A histidine on a surface strand marks the site we study here, on the PTS sugar transporter subunit IIA from Omnitrophica bacterium. IIA proteins are known for relaying phosphate during bacterial sugar uptake. Around the histidine lie oily side chains, mostly leucines, and a scatter of arginines and lysines.

Target: MGSKPIARSRIIFKMRLSEYIFENQIIVGLKSKKKKEVLAELLSLLIRLKKISPRSKQKIISALLARERLGSTALGQGIAIPHTRLEIIKKPLIVVGISKQGIDFDSLDGEPVFVIFLILSPKNLEGVHLKILAGISKILRDKYFLNRLKEASKPKQVKELIKAQEKSLGR

The binder is a nanobody, which meets its target largely through three loops, CDR1, CDR2 and CDR3.

Starting binder: QVQLQESGGGLVQAGGSLRLSCAASGSDSSFAGMGWYRQAPGKQREFVAISIGFFAEYAGSVKGRFTISRDNAKNTVYLQMNSLEPEDTAVYYCNVLDGDTEYWGQGTQVTVSA

Predicted structure:
Amino acid sequence: MGSKPIARSRIIFKMRLSEYIFENQIIVGLKSKKKKEVLAELLSLLIRLKKISPRSKQKIISALLARERLGSTALGQGIAIPHTRLEIIKKPLIVVGISKQGIDFDSLDGEPVFVIFLILSPKNLEGVHLKILAGISKILRDKYFLNRLKEASKPKQVKELIKAQEKSLGR
Amino acid sequence: QVQLQESGGGLVQAGGSLRLSCAASGSDSSFAGMGWYRQAPGKQREFVAISIGFFAEYAGSVKGRFTISRDNAKNTVYLQMNSLEPEDTAVYYCNVLDGDTEYWGQGTQVTVSA
Repeated sequence: MGSKPIARSRIIFKMRLSEYIFENQIIVGLKSKKKKEVLAELLSLLIRLKKISPRSKQKIISALLARERLGSTALGQGIAIPHTRLEIIKKPLIVVGISKQGIDFDSLDGEPVFVIFLILSPKNLEGVHLKILAGISKILRDKYFLNRLKEASKPKQVKELIKAQEKSLGR
Repeated sequence: QVQLQESGGGLVQAGGSLRLSCAASGSDSSFAGMGWYRQAPGKQREFVAISIGFFAEYAGSVKGRFTISRDNAKNTVYLQMNSLEPEDTAVYYCNVLDGDTEYWGQGTQVTVSA
């Protein structure tokens, strides 16, 4: 075997969303009804878990809102995926939130949001950040899965639904 | 097996425009992400733009000048590059994300003369 294959590059990056989504970073029953308030509610969870400093909360909210102003991450079907990269974030953080009443998140279809994936990533991990966003977008294409998320009653149920959905898509 | 073909590169004067295309072949499946990175001589490959599901992400240096779009029926992503500057000179690589697999094209040269 004297020849080397020419890499036209297929790379398996072996990343699973379930490895970034933890039961204690899931809120079922978000109380906020508006965009800025729900971002604050999700960040408060990360503060309680000591994943971010309380002193960083306003800076992170401002960065999230700056990204939202470039184009809403709530494009329809009751989903929002607010995200940003910041130097103060040391590893990717995902918070999943389920709202029962709906949130006014400036969705492009004008409808309320019920499922939110908040993603915070380090500035220097752009590739990982983009792969997380792509993975979330892929699992959220399934309307049956979305409806089961909206109906979930406990964080453990949300975690298991995400794990099962990722497995059913060939992971 | 998925193969990526970039096209649309070339030589353009500063202030000009180019439109890059990347067609994926060998699969009919919808990809989660399709986008572009670039590499100038002596520099690390850097992110340019990507279309992910319902939205797009851009590098700060190209925001407002470059627009990404895609045609899912053709498995093709486009990068409209306006107001080109000499600093945009690079080999532009198509990048496709699908599940746990990442695909890269061979690259297309973009040269912006002063």

Numbering runs straight along each chain as shown. Structures and outcomes alike are computed, not measured: each effect comes from comparing how a structure prediction model scores the interfaces before and after a change.

In the starting model, the binder's E57, in CDR2, forms a salt bridge with the target's R67 and a hydrogen bond with its H83. Nearby, I52, F54 and F55 cover oily target residues, while D98 and E102 in CDR3 pair with the target's K138 and K131. Each candidate below changes the best design so far, the parent. Try to guess each outcome from the substitution alone.

The first candidate is I52W, in CDR2. Predicted affinity falls sharply, and the parent stays. I52 lies against the target's L130, L133 and A134; W52 keeps the last two, loses L130 and reaches S137. D98 also gains a salt bridge with the target's R141, which does not rescue the candidate. Tryptophan is probably too bulky for this spot.

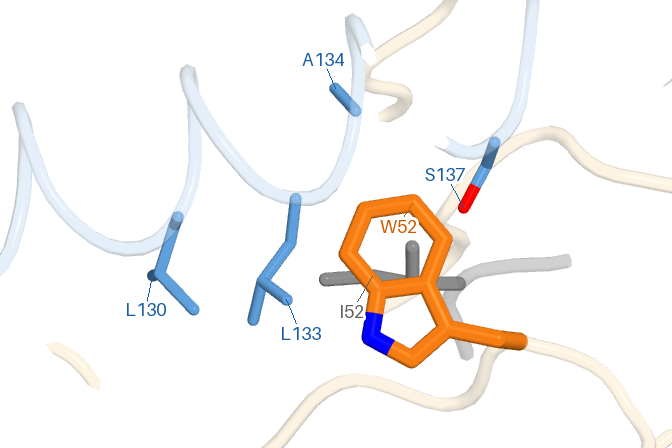
I52W beside the target's L130, L133, A134 and S137, with the old side chain gray, the new one orange and the target's residues blue. Only one of the repeated predictions is pictured each time, with dashes for its possible hydrogen bonds; some don't hold up in repeat predictions, and the text doesn't count them.

Next comes I52V+L97I+Y103F, one substitution in CDR2 and two in CDR3. Predicted affinity falls, so I52, L97 and Y103 remain. V52 loses the target's L130, I97 gives up K131 and only grazes A134, and F103 trades R10 for S9. The neighbouring W104 also loses its backbone hydrogen bond with S9. Thinner oily contact may be part of the cause, but the three changes cannot be separated.

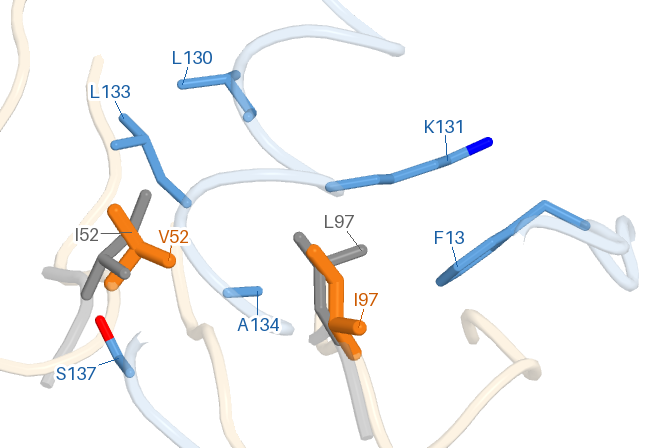
I52V and L97I near the target's F13, L130, K131, L133, A134 and S137.

F54M tests the CDR2 position that rests on the target's L75. Predicted affinity barely moves, and the parent keeps F54. M54 still touches L75, so one oily side chain seems to stand in for another here.

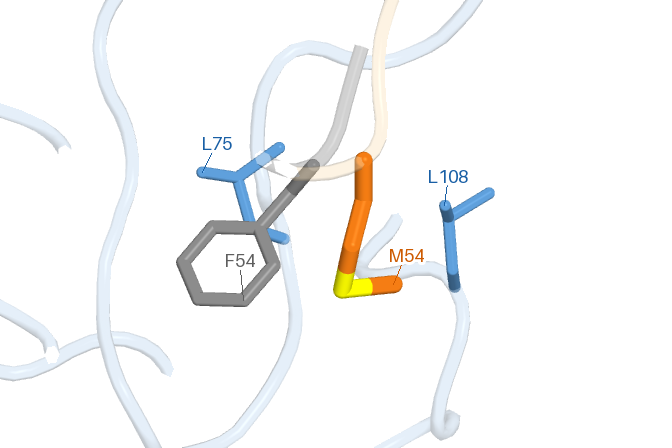
F54M beside the target's L75 and L108.

S29F+F55L+D100L changes one residue in each loop. Predicted affinity rises, and all three substitutions enter the parent. F29 makes no lasting contact of its own, but its neighbour F31 now lies against the target's R141 and forms a backbone hydrogen bond with S137. L55 holds on to L75 and H83, adds T73, and loses I81 and L133. At position 100, aspartate's contact with I12 and its backbone bond with F13 give way to leucine's contact with M15, an oily match that may help. The gain belongs to the trio, not to any one member.

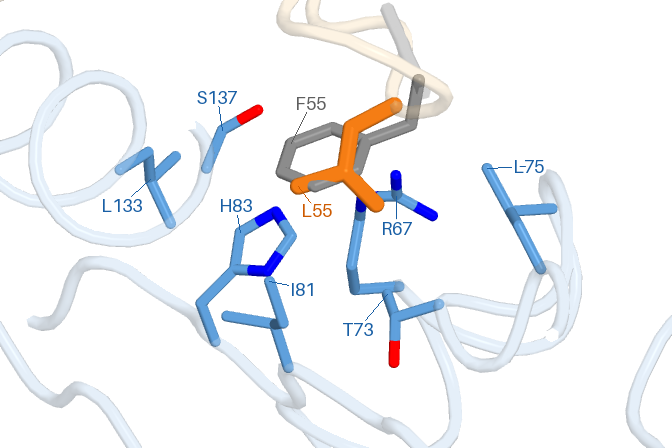
F55L among the target's R67, T73, L75, I81, H83, L133 and S137.

On this new parent, F54L+L55I+D98M+L100R is tried. Predicted affinity drops steeply, and none of the four is kept. L54 still meets the target's L75, and I55 meets L75, I81 and H83. M98, however, loses the salt bridge to K138, and R100 sits near R16 and R171. Removing an acid and adding a base beside a positively charged surface is the likeliest problem, though the oily changes could contribute.

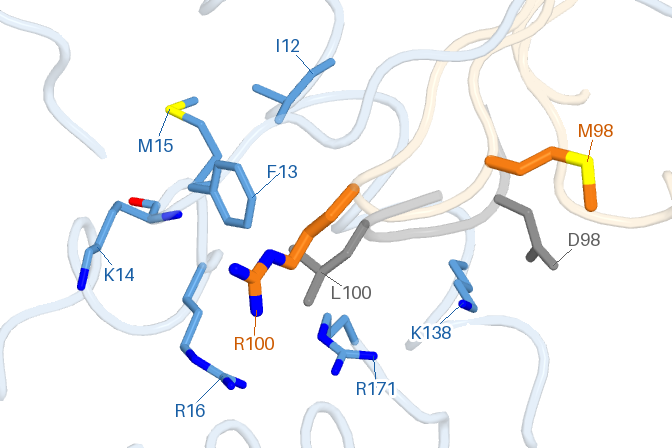
L100R and D98M near the target's I12, F13, K14, M15, R16, K138 and R171.

F54G returns to position 54 and removes the side chain altogether. Predicted affinity rises, and G54 joins the parent. Contact with the target's L75 shrinks to a graze. A large side chain here apparently contributes little, which also fits the indifference to methionine.

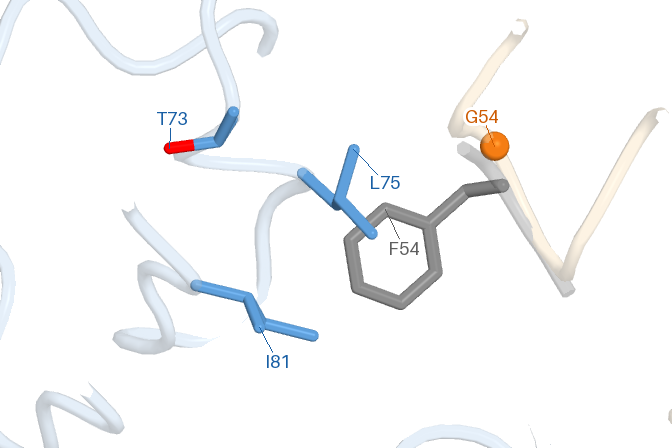
F54G near the target's T73, L75 and I81.

D28I swaps an acid for an oily residue in CDR1. Predicted affinity falls, and D28 stays. Neither residue keeps a lasting contact with the target, although the binder's modelled placement moves. The contacts do not explain the loss.

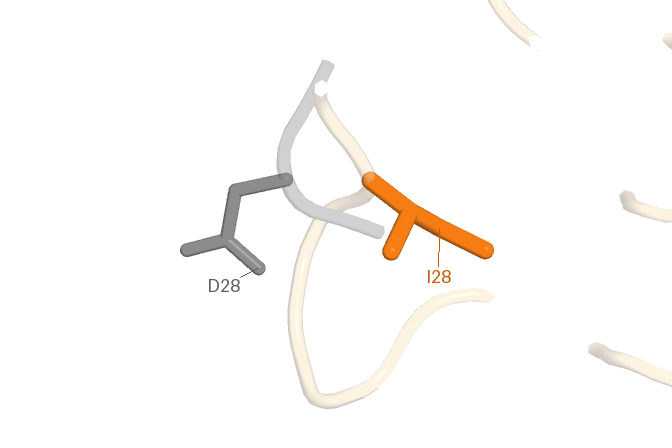
D28I in CDR1, with no target residue close enough to be drawn.

D28I+A56K+L100D+T101D combines that substitution with one in CDR2 and two in CDR3. Predicted affinity is essentially level, and the parent is unchanged. K56, like A56, only brushes the target's R67. D100 has lighter contact than L100, grazing F13, K14 and M15, while D101 finds no stable partner. The contacts do not show what offsets what.

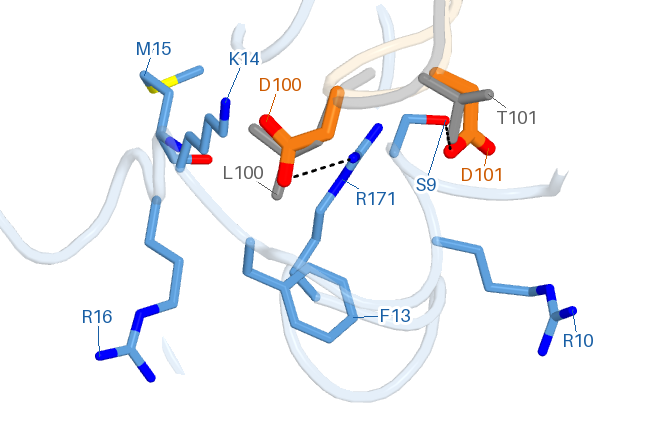
L100D and T101D near the target's S9, R10, F13, K14, M15, R16 and R171.

F31E puts an acid in CDR1, against the target's R141. Predicted affinity falls, and F31 stays. E31 does form a salt bridge with R141 and still lies against it. Phenylalanine's broad aromatic face may simply be worth more here than the added charge pair.

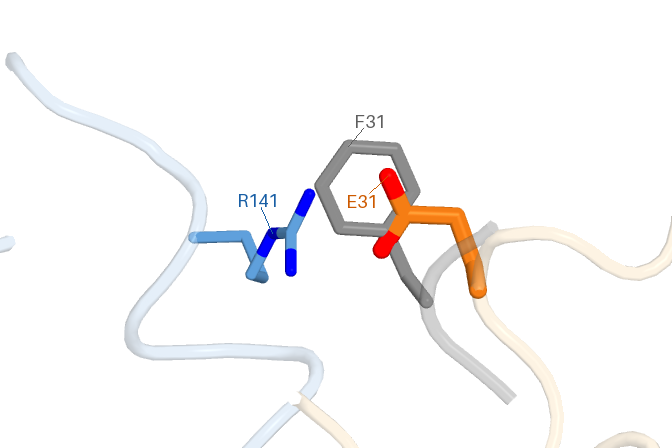
F31E beside the target's R141.

D28I+S30N+T101D alters two CDR1 residues and one in CDR3. Predicted affinity stays about where it was, so the parent stands. I28 and N30 have no lasting target contact, but D101 now forms a salt bridge with the target's R171. As the placement moves, I52 regains L130 and L100 reaches K131, while L55 loses H83. These gains and losses may roughly cancel.

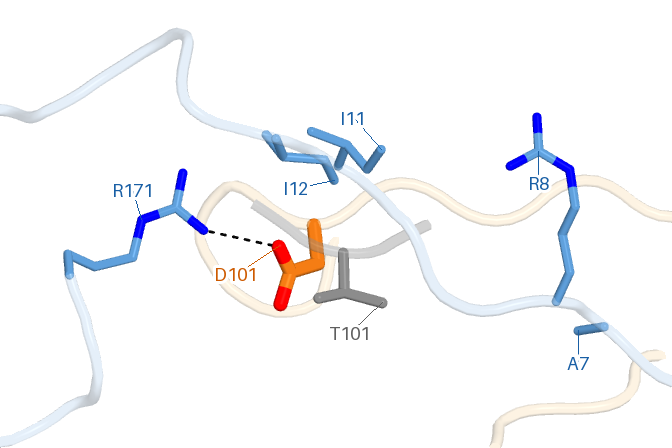
T101D near the target's A7, R8, I11, I12 and R171.

A56S+L100Y+E102L keeps CDR2 small at 56 and reworks CDR3. Predicted affinity hardly changes, and the parent is retained. S56 still just skims the target's R67. Y100 gains much: its side chain hydrogen-bonds to E166 and to the backbone of L17, and it lies against F13, M15, R16, E166, L169 and G170. L102, however, gives up the salt bridge with K131 for contact with F13. Losing that charge pair may offset the tyrosine's new contacts.

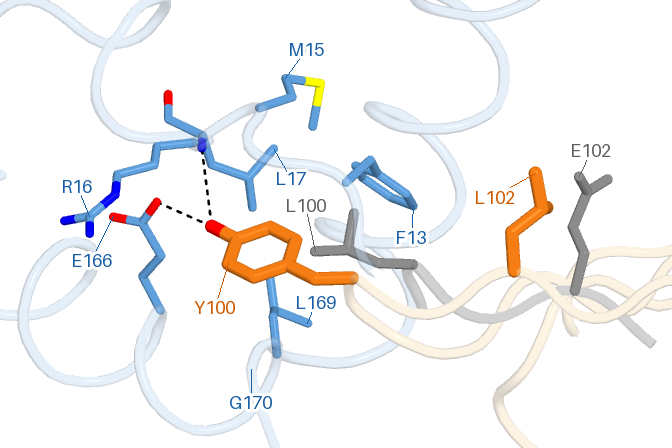
L100Y and E102L near the target's F13, M15, R16, L17, E166, L169 and G170.

L55F restores the starting residue at 55 in the current parent. Predicted affinity falls, and L55 stays. F55 still meets the target's L75 and H83 but loses T73. The smaller leucine seems to fit this patch better.

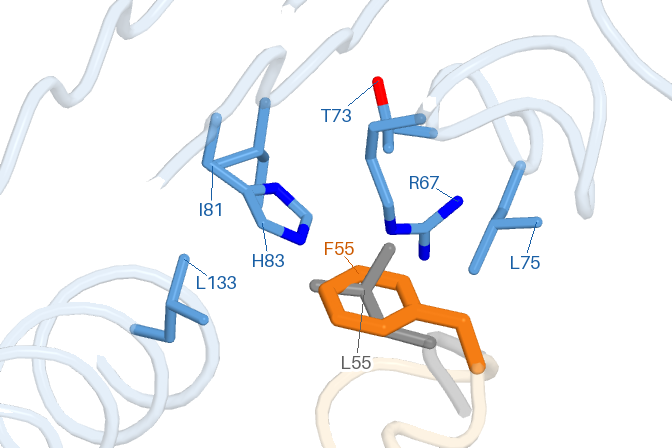
L55F among the target's R67, T73, L75, I81, H83 and L133.

D28I+S30N+A56K+T101D adds a lysine at 56 to a trio already seen. Predicted affinity rises, and all four substitutions enter the parent. D101 again pairs with the target's R171, and K56 makes a backbone hydrogen bond to R67. The placement moves, F29 comes to rest on K138 and R141, and I52 touches L130. Since the same trio without A56K only held level, the lysine appears to help in this setting, through a backbone contact rather than its charge.

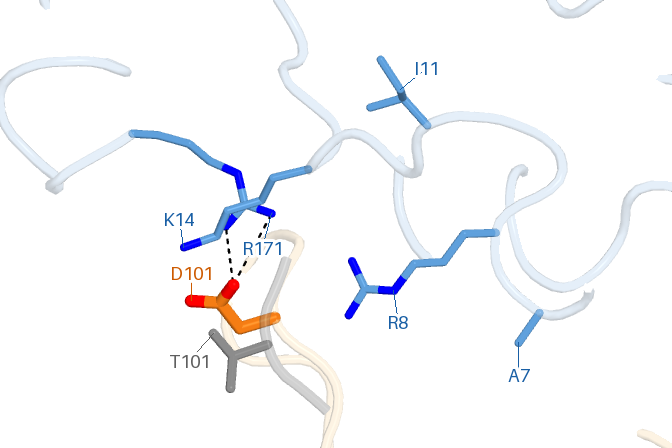
T101D near the target's A7, R8, I11, K14 and R171.

D101T reverses one of those four substitutions. Predicted affinity falls, and D101 stays. T101 has no salt bridge with the target's R171. F29 also lets go of K138 and R141, and L100 of G135, while F31 picks up K138. Losing the acid opposite an arginine is the plainest explanation.

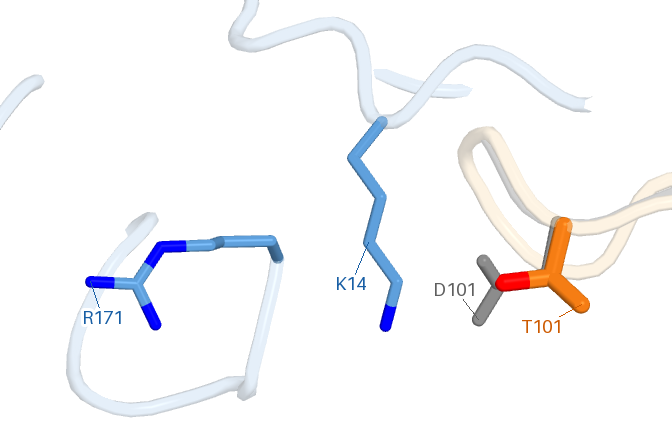
D101T near the target's K14 and R171.

L55Q+K56M+E57Q changes three neighbours in CDR2. Predicted affinity falls sharply, and the parent is kept. The model gives no trustworthy placement for this candidate, so its new contacts cannot be read. In the parent, L55 covers the target's T73, L75, I81 and H83, K56 holds R67 through its backbone, and E57 pairs with R67 and H83. Replacing E57 removes the negative charge facing R67, a likely part of the damage, but the three changes are not separated.

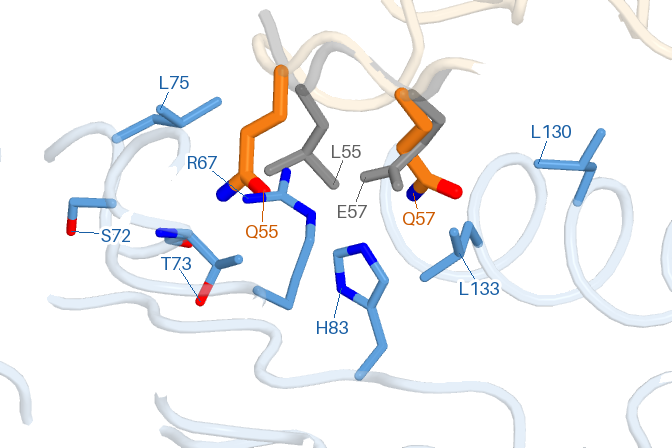
L55Q and E57Q, laid onto the earlier design's pose, near the target's R67, S72, T73, L75, H83, L130 and L133.

L55M keeps position 55 oily but makes it more flexible. Predicted affinity stays level, and the parent keeps L55. M55 touches the target's T73 and L75 but no longer I81 or H83. The spot seems to accept a slim oily side chain of either kind.

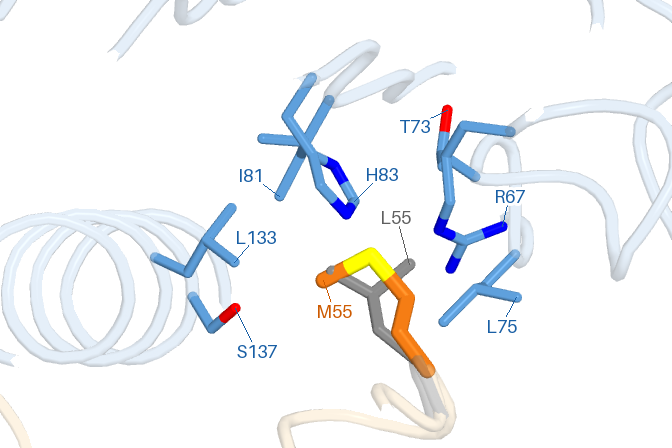
L55M among the target's R67, T73, L75, I81, H83, L133 and S137.

The best design overall is therefore the parent set by D28I+S30N+A56K+T101D, which also carries S29F, F55L, D100L and F54G. Its predicted affinity is far above that of the starting binder.

Best design: QVQLQESGGGLVQAGGSLRLSCAASGSIFNFAGMGWYRQAPGKQREFVAISIGGLKEYAGSVKGRFTISRDNAKNTVYLQMNSLEPEDTAVYYCNVLDGLDEYWGQGTQVTVSA

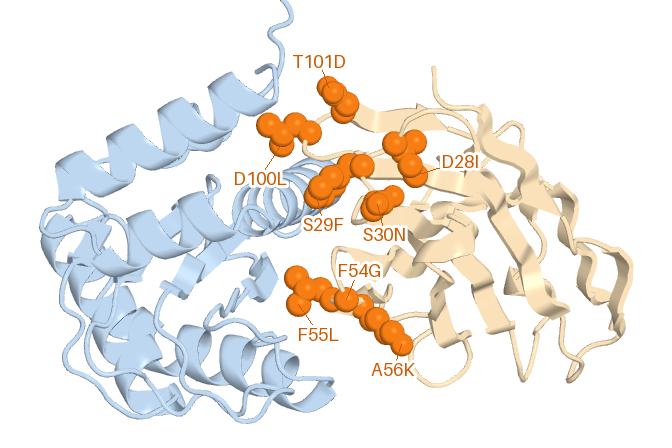
The whole complex, with the target pale blue, the binder pale orange and the side chains that differ from the start shown as orange spheres.

What does this target want from a binder? The predictions favor a CDR2 that is oily but not bulky, with an acid beside it. At 52, isoleucine suits the patch of L130, L133 and A134; tryptophan costs a great deal, and valine appears only in a losing group. At 55, leucine or methionine is preferred to phenylalanine, while glutamine and isoleucine were each tried only within groups that fell sharply. At 54, glycine does better than a large side chain. Lysine at 56 seems useful alongside its partners. E57, facing R67 and H83, looks worth keeping, though it was never tested alone.

The target's basic residues favor well-placed acids in CDR3. D101 opposite R171 has the clearest support, because reversing it alone lowers predicted affinity. D98 opposite K138 is a sensible residue to keep, on weaker evidence. E102 opposite K131 is less certain, since a group that replaced it held level. Position 100 tolerates leucine, and tyrosine or aspartate in company, but arginine near R16 and R171 looks risky. Charge is no universal answer, though: at 31, against R141, the predictions prefer phenylalanine to glutamate. In CDR1, I28 is a caution about context, harmful alone yet part of the best design.